The target is glutaredoxin from Pseudomonadota.

Target sequence: MAKVEIYTKAYCPYCTHALALLKSKSADYNEIKIDGDMAMRSAMIERSNGGYTVPQIFINDVLVGGCDQLVALERSNQLDALLDAK

Starting nanobody (VHH), numbered sequentially along the chain rather than by an antibody scheme: EVQLVESGGGLVQPGGSLTLSCAASGFSFSFFTMAWYRQAPGKKRELVAGINIIGSTKYMDSVKGRFTISRDNAKNSVYLQMNSLRAEDTAVYYCATSRSALDISASVLYSLWGQGTLVTVSS

The two are predicted to dock like this:
């Protein structure tokens, strides 16, 4: 199973949706909460090439983007293959 | 060893066509956004075209309708079909891959680059 990281914050419906999709795939994800953590928020922005909103999702260190991008991968039947990559 | 190797460059007359190829070895690019960049003498390297893992593409304005990017994941290759070539298209063309699955923008960090292939458009 791939290494999955997702940056989130409290009260984030897009984060909730993305987490639910990852859970439905039995993904072993690491949730990185940025609430009140300016250093972590800055790290997210730098790593995502300027993405300043949550969620931000990485699979095997490949930037997927946010919830809409994760859903696009699922709708195109690409998400399972990406999650199964080593 | 991980590498990208471009081919297909050459000398062509204005209005002509060329197909550039880029083969990846040592990794599968099926999980990466691929792009063609070019650099003319004395100019900055610029994004020409990109294609993400779901097949979506973007082109710089000056090549829209003339250039087509495509990928063949089974052959671990990406292509650039260049039609209606102009003198302004003269440059070294580079194949690149990024750590982004979907984002094709010029601001994305491209982590692996080929050696380049020269395209000269001249009468």
């Amino acid at each position: 199973m791939a290494k999955v990281e997702i940056y989130t914050k409290a009260y984030c419906p897009y984060c909730t949706h993305a987490l639910a999709l990852l859970k439905s795939k039995s993904a072993d994800y690491n949730e990185i909460k940025i609430d009140g953590d300016m250093a972590m928020r800055s790290a997210m922005i730098e790593r995502s090439n300027g993405g300043y909103t949550v969620p931000q999702i990485f699979i095997n260190d490949v930037l997927v983007g946010g919830c809409d991008q994760l859903v696009a991968l699922e709708r195109s039947n690409q998400l399972d293959a990406l999650l199964d990559a080593k | 060893e991980v590498q990208l190797v471009e081919s297909g460059g050459g000398l062509v007359q204005p209005g002509g066509s060329l197909t550039l190829s880029c083969a990846a070895s040592g990794f599968s690019f099926s999980f990466f956004t691929m792009a063609w960049y070019r650099q003319a003498p004395g100019k900055k390297r610029e994004l020409v075209a990109g294609i993400n893992i779901i097949g979506s593409t973007k082109y710089m304005d000056s090549v829209k309708g003339r250039f087509t990017i495509s990928r063949d994941n089974a052959k671990n290759s990406v292509y650039l079909q260049m039609n209606s070539l102009r003198a302004e298209d003269t440059a070294v063309y580079y194949c690149a891959t990024s750590r982004s699955a979907l984002d094709i923008s010029a601001s994305v960090l491209y982590s692996l680059w080929g050696q380049g292939t020269l395209v000269t458009v001249s009468s």

All structures and outcomes here are computed predictions, and none has been confirmed by experiment.

## Step 1: L102F

Binder L102, in CDR3, rests against Q69 and L73 on a target helix. Given L102F, the model expects improved binding, and this design becomes the reference.

F102 keeps those contacts and also reaches target V64 and A72. In CDR2, binder I53 gains a backbone hydrogen bond to target Q78. The larger aromatic side chain probably fills the mostly nonpolar space between the target's strand and helix more completely.

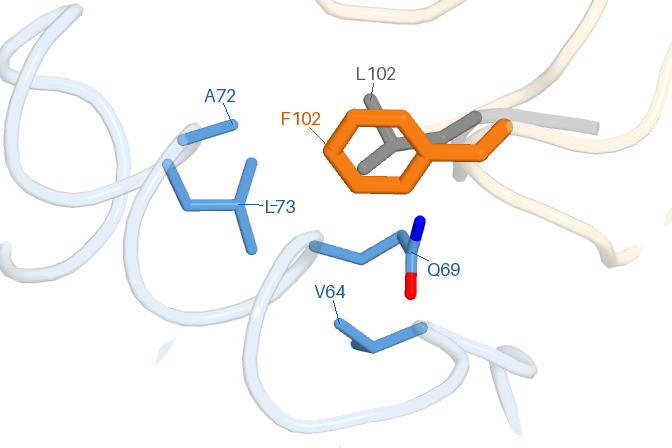
L102F beside target V64, Q69, A72 and L73, with the old side chain in gray, the new one in orange and target residues in blue. In every panel, a dashed line is a polar contact in that particular model; the text counts only contacts that most of the models share.

## Step 2: F102L and A106P

In CDR3, binder F102 covers target V64, Q69, A72 and L73, while binder A106 has no consistent partner. Predicted affinity after F102L and A106P is reduced, so the reference stays.

L102 no longer reaches target V64 or A72, and the hydrogen bond to target Q78 disappears. Proline adds no lasting contact. Losing the ring is the likely cause, although proline could also affect the loop's shape.

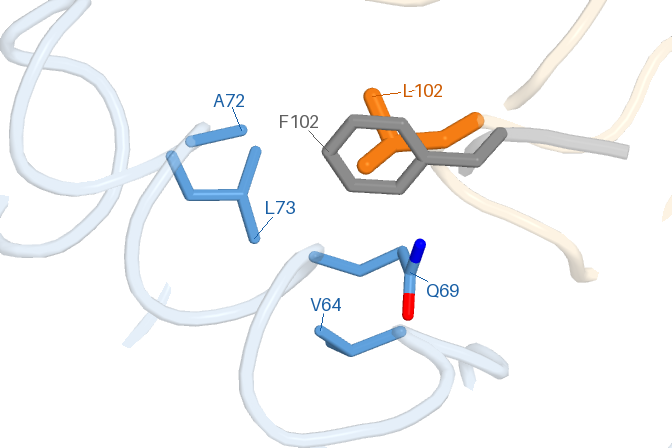
F102L with target V64, Q69, A72 and L73.

## Step 3: A101R and S107E

Binder A101 hydrogen bonds backbone to backbone with L63 on a target strand, and binder S107, also in CDR3, only grazes target N49. The predicted consequence of A101R and S107E is greatly weakened binding. Neither is kept.

The model cannot place this variant reliably, so its contacts are unknown. A long, charged arginine may fit poorly against the nonpolar strand, but its effect cannot be separated from that of the glutamate.

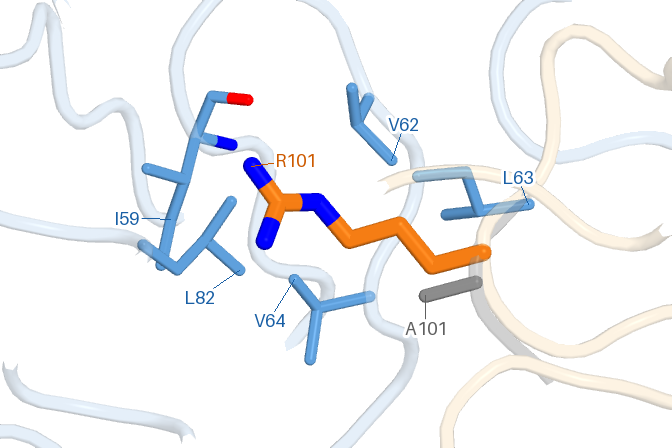
A101R laid onto the reference pose, near target I59, V62, L63, V64 and L82.

## Step 4: A101L

Binder A101 meets the target through its backbone bond to L63. Given A101L, the model expects diminished binding, and alanine stays.

Leucine preserves that bond and adds packing against target V62, V64 and L82, so the contacts alone do not explain the decline. One possibility is that a bulky side chain strains the fit where the two backbones meet, which would also agree with step 3.

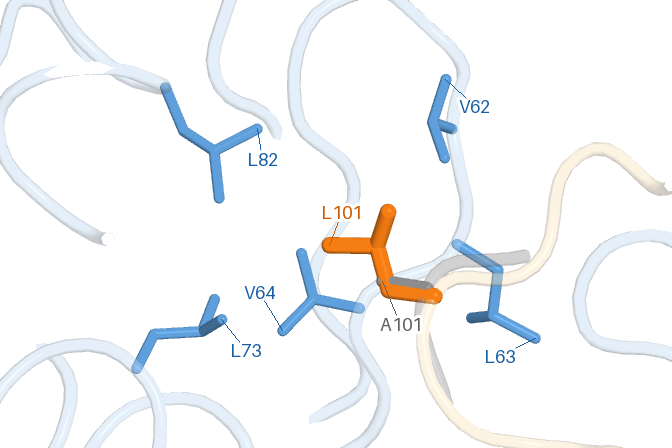
A101L among target V62, L63, V64, L73 and L82.

## Step 5: F32V and A106N

Binder F32, in CDR1, lies against target V62, and binder A106, in CDR3, makes no regular contact. Predicted affinity after F32V and A106N is improved. Both mutations enter the reference.

V32 still meets target V62, N106 brushes target N49, and binder V108 now packs against that same asparagine. CDR3 may be settling closer to this target loop, although neither mutation is tested alone.

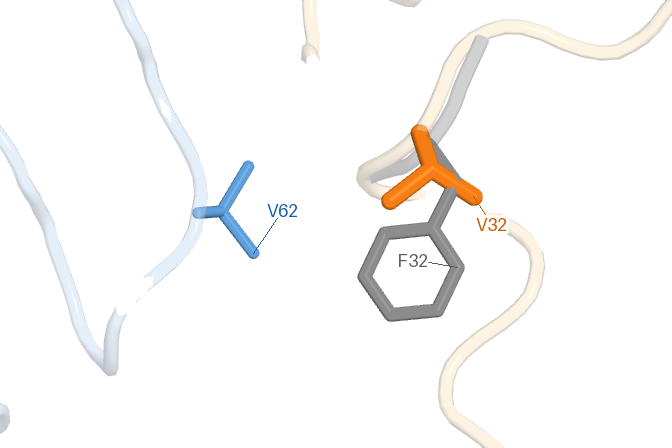
F32V next to target V62.

## Step 6: S100N

Binder S100 sits against target L63, between the CDR3 residues that bond to its backbone. The modelled consequence of S100N is much weaker binding, and the reference is unchanged.

N100 still touches target L63, but binder V32 loses target V62 and binder V108 loses target N49. These losses elsewhere suggest that the larger side chain shifts how the loops sit on the target.

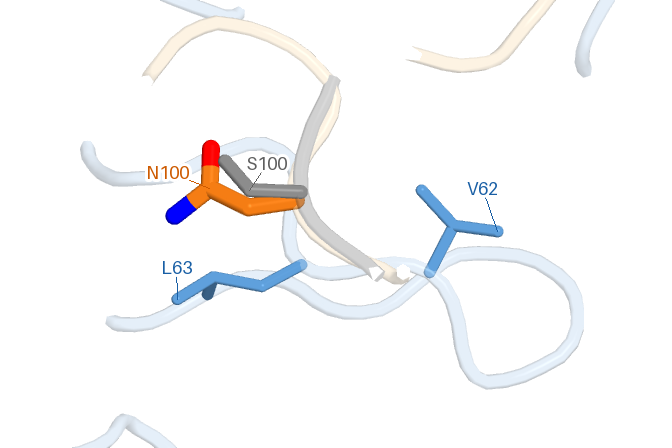
S100N with target V62 and L63.

## Step 7: I54N and F102M

Binder I54, in CDR2, touches target S76, and binder F102 spans target V64, Q69, A72 and L73. Given I54N and F102M, the model expects sharply diminished binding. The pair is dropped.

No dependable arrangement of the complex emerges. Trading a rigid ring for a flexible chain while making CDR2 more polar may loosen the hold on the target helix, with each mutation's share unknown.

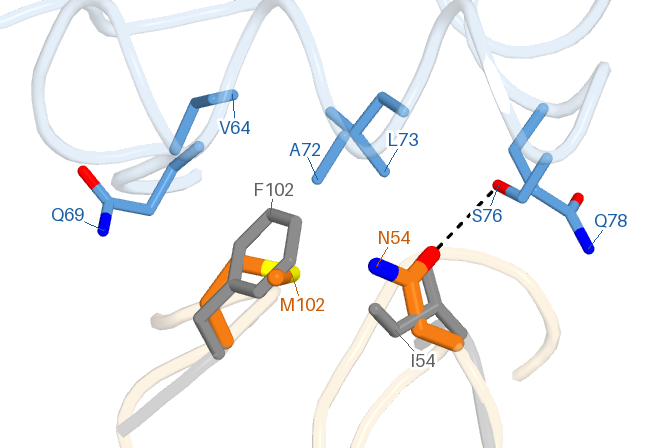
F102M and I54N with target V64, Q69, A72, L73, S76 and Q78.

## Step 8: F31K and I53T

Binder F31, in CDR1, lies across target A81, L82 and A85. Binder I53 contacts target L73 and makes a backbone hydrogen bond to target Q78. Predicted affinity after F31K and I53T is greatly reduced, and the reference stands.

The binder's position becomes uncertain. Both mutations put charged or polar groups where hydrophobic side chains meet nonpolar target residues. Burying such groups without a partner is costly, so either could be responsible.

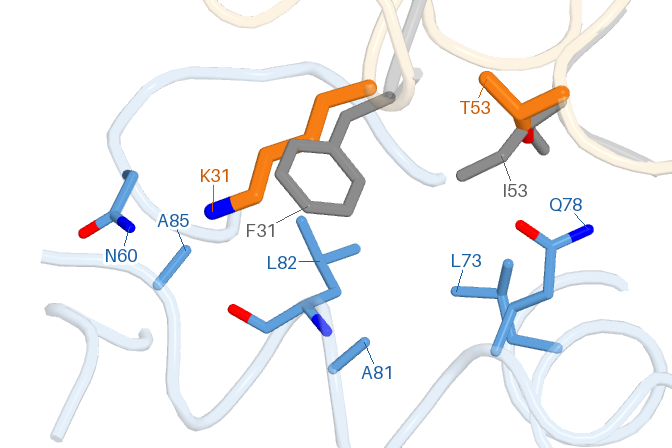
F31K and I53T laid onto the reference pose, near target L73, Q78, A81, L82 and A85.

## Step 9: R99A and F102M

Binder R99, in CDR3, pairs its backbone with that of target L63, while binder F102 occupies the target patch of V64, Q69, A72 and L73. The computed consequence of R99A and F102M is severely weakened binding. Neither carries forward.

A99 retains the backbone bond, but M102 reaches only target Q69 and L73, as leucine does. Incomplete filling of the patch is a plausible cause, and removing the arginine may add to it.

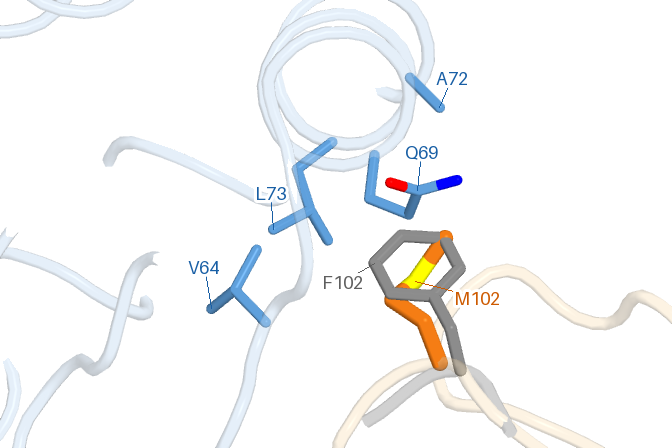
F102M beside target V64, Q69, A72 and L73.

## Step 10: R99Y

Binder R99 engages target L63 through the main chain. Given R99Y, the model expects diminished binding, so arginine remains.

Tyrosine keeps the backbone bond, packs against target L63 and hydrogen bonds to the backbone of target R47. These additions do not account for the result. Arginine may offer a longer-range attraction, perhaps to nearby target D61, that a neutral ring lacks.

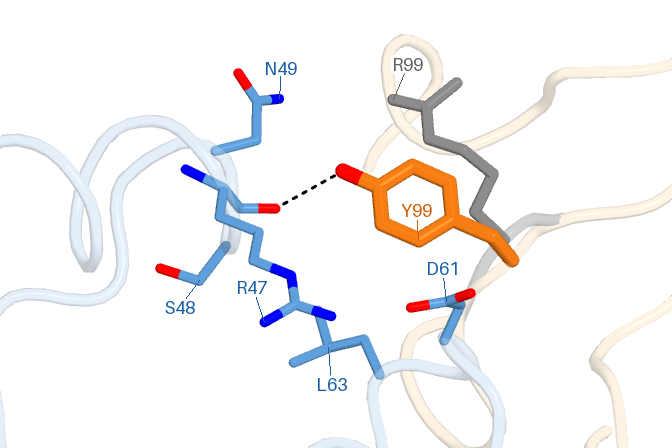
R99Y with target R47, S48, N49, D61 and L63.

## Step 11: I54L and V108S

Binder I54 rests on target S76, and binder V108, in CDR3, rests on target N49. Predicted affinity after I54L and V108S is essentially unchanged, and the reference is retained.

L54 only skims target A72, L73, S76 and Q78. S108 hydrogen bonds to target N49, as does binder N106, which also bonds to that residue's backbone. The polar gains may offset looser packing, or they may simply replace bonds to water.

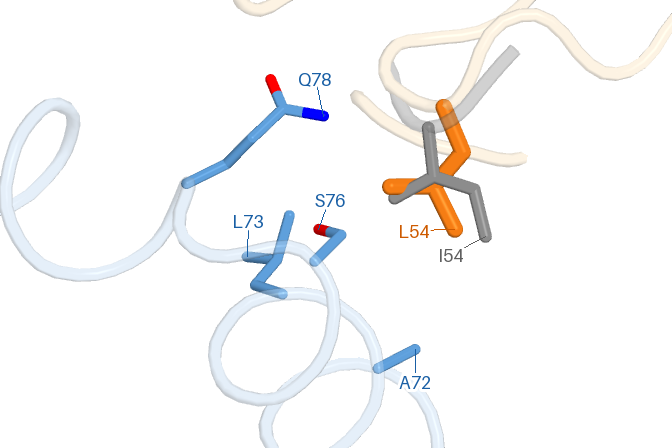
I54L near target A72, L73, S76 and Q78.

## Step 12: R99A and V108D

Binder R99 bonds to the backbone of target L63, and binder V108 leans on target N49. The predicted consequence of R99A and V108D is weakened binding. Both are set aside.

The backbone bond survives, but D108 hardly reaches target N49. Both mutations make CDR3 more negative, which may be unfavorable near target D61. Reduced packing could also contribute.

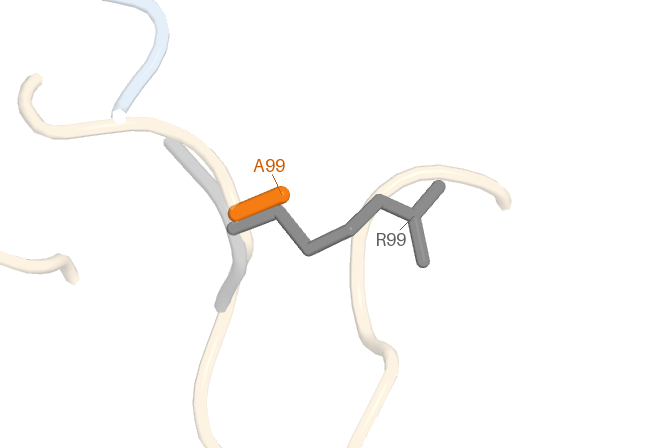
R99A, with no target residue close enough to be drawn.

## Step 13: I53T and I54E

In CDR2, binder I53 meets target L73 and bonds through its backbone to target Q78, while binder I54 touches target S76. Given I53T and I54E, the model expects greatly diminished binding, and the reference holds.

The prediction does not settle on a trustworthy placement. As in steps 7 and 8, a more polar CDR2 accompanies a large decline, which suggests that this helix surface prefers hydrophobic partners. None of these steps isolates a single mutation.

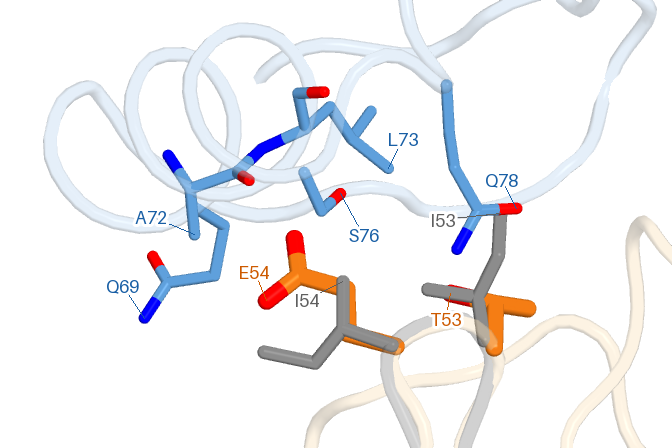
I53T and I54E laid onto the reference pose, near target Q69, A72, L73, S76 and Q78.

## Step 14: V32Y and I53V

Binder V32 contacts target V62, and binder I53 has its packing against target L73 and backbone bond to target Q78. Predicted affinity after V32Y and I53V is improved, making this the new reference.

Both new residues keep those contacts. Binder L109 gains target L63, while binder F31 loses target A85 and binder I54 loses target S76. A small repositioning may give a better overall fit, but the contacts offer no clear explanation and single out neither mutation.

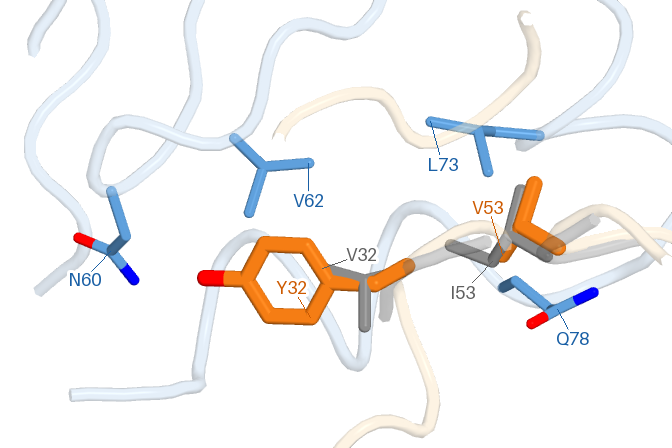
I53V and V32Y with target N60, V62, L73 and Q78.

## Step 15: F102L and N106P

Binder F102 sits over target V64, Q69, A72 and L73, and binder N106 lightly touches target N49. The modelled consequence of F102L and N106P is much weaker binding. The reference stays.

L102 keeps only target Q69, and P106 has no stable contact. Binder V53 gives up target L73 and its hydrogen bond to target Q78, packing against Q78 instead, and binder S100 leaves target L63. Binder F31 and I54 regain target A85 and S76, respectively. Losing the ring probably unseats the center of the interface, and proline may compound this by constraining CDR3.

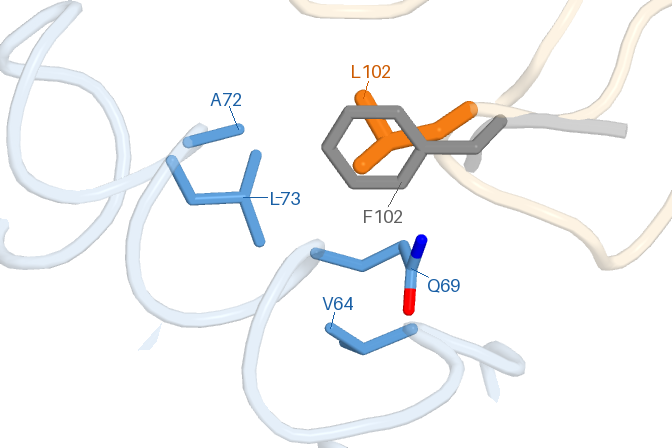
F102L against target V64, Q69, A72 and L73.

## Step 16: V108K and L109N

In CDR3, binder V108 and L109 both pack against target N49, and L109 also touches target L63. Given V108K and L109N, the model expects improved binding. Both join the reference.

K108 packs against target N49 and forms a backbone hydrogen bond to it. N109 gives up target L63 and also hydrogen bonds to N49. This polar loop residue may be well served by hydrogen bonds combined with packing from lysine's long carbon chain, though the two mutations' contributions are not separated.

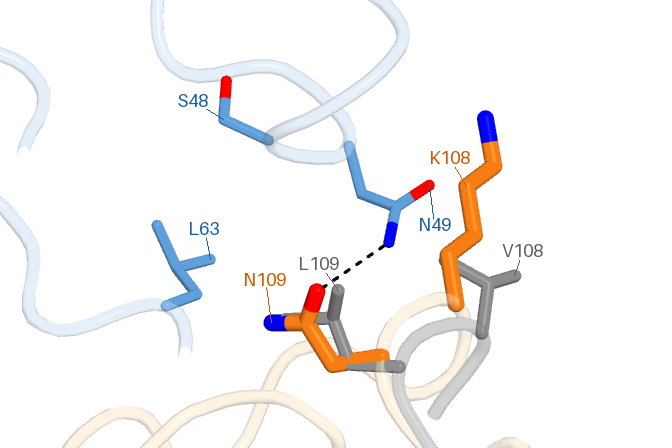
L109N and V108K with target S48, N49 and L63.

## The final design

The reference after step 16 is the best design overall. It differs from the start by F32Y, I53V, L102F, A106N, V108K and L109N. Its predicted binding is far better than that of the starting nanobody, and its interface is modelled with confidence.

Final sequence: EVQLVESGGGLVQPGGSLTLSCAASGFSFSFYTMAWYRQAPGKKRELVAGINVIGSTKYMDSVKGRFTISRDNAKNSVYLQMNSLRAEDTAVYYCATSRSAFDISNSKNYSLWGQGTLVTVSS

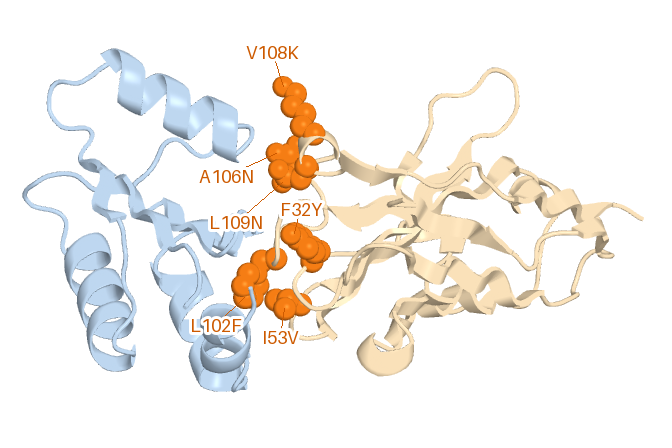
The whole final complex, with the target in pale blue, the binder in pale orange and side chains that differ from the start as orange spheres.

## What this target wants from a binder

The predictions favor phenylalanine at binder position 102, covering target V64, Q69, A72 and L73. Every variant with leucine or methionine there fares worse. Next to it, binder R99 and A101 pair with the backbone of target L63. Small side chains are preferred at 100 and 101, and arginine at 99, although the contacts do not show why arginine matters.

Around this center, the predictions favor hydrophobic side chains, with binder F31 on target A81 and L82, and valine or isoleucine at binder 53 on target L73. Isoleucine or leucine appears acceptable at binder 54. Binder position 32 reaches target V62 with either valine or an aromatic ring, and the best design has tyrosine.

At target N49, the favored arrangement combines packing with hydrogen bonds, supplied by binder N106, K108 and N109.

The predictions argue against added bulk at binder 100 or 101, and against judging a mutation by new contacts alone, as A101L and R99Y show. On the less certain evidence of paired mutations, they also discourage polar or charged residues at binder 31, 53 and 54, and acidic residues at 107 and 108.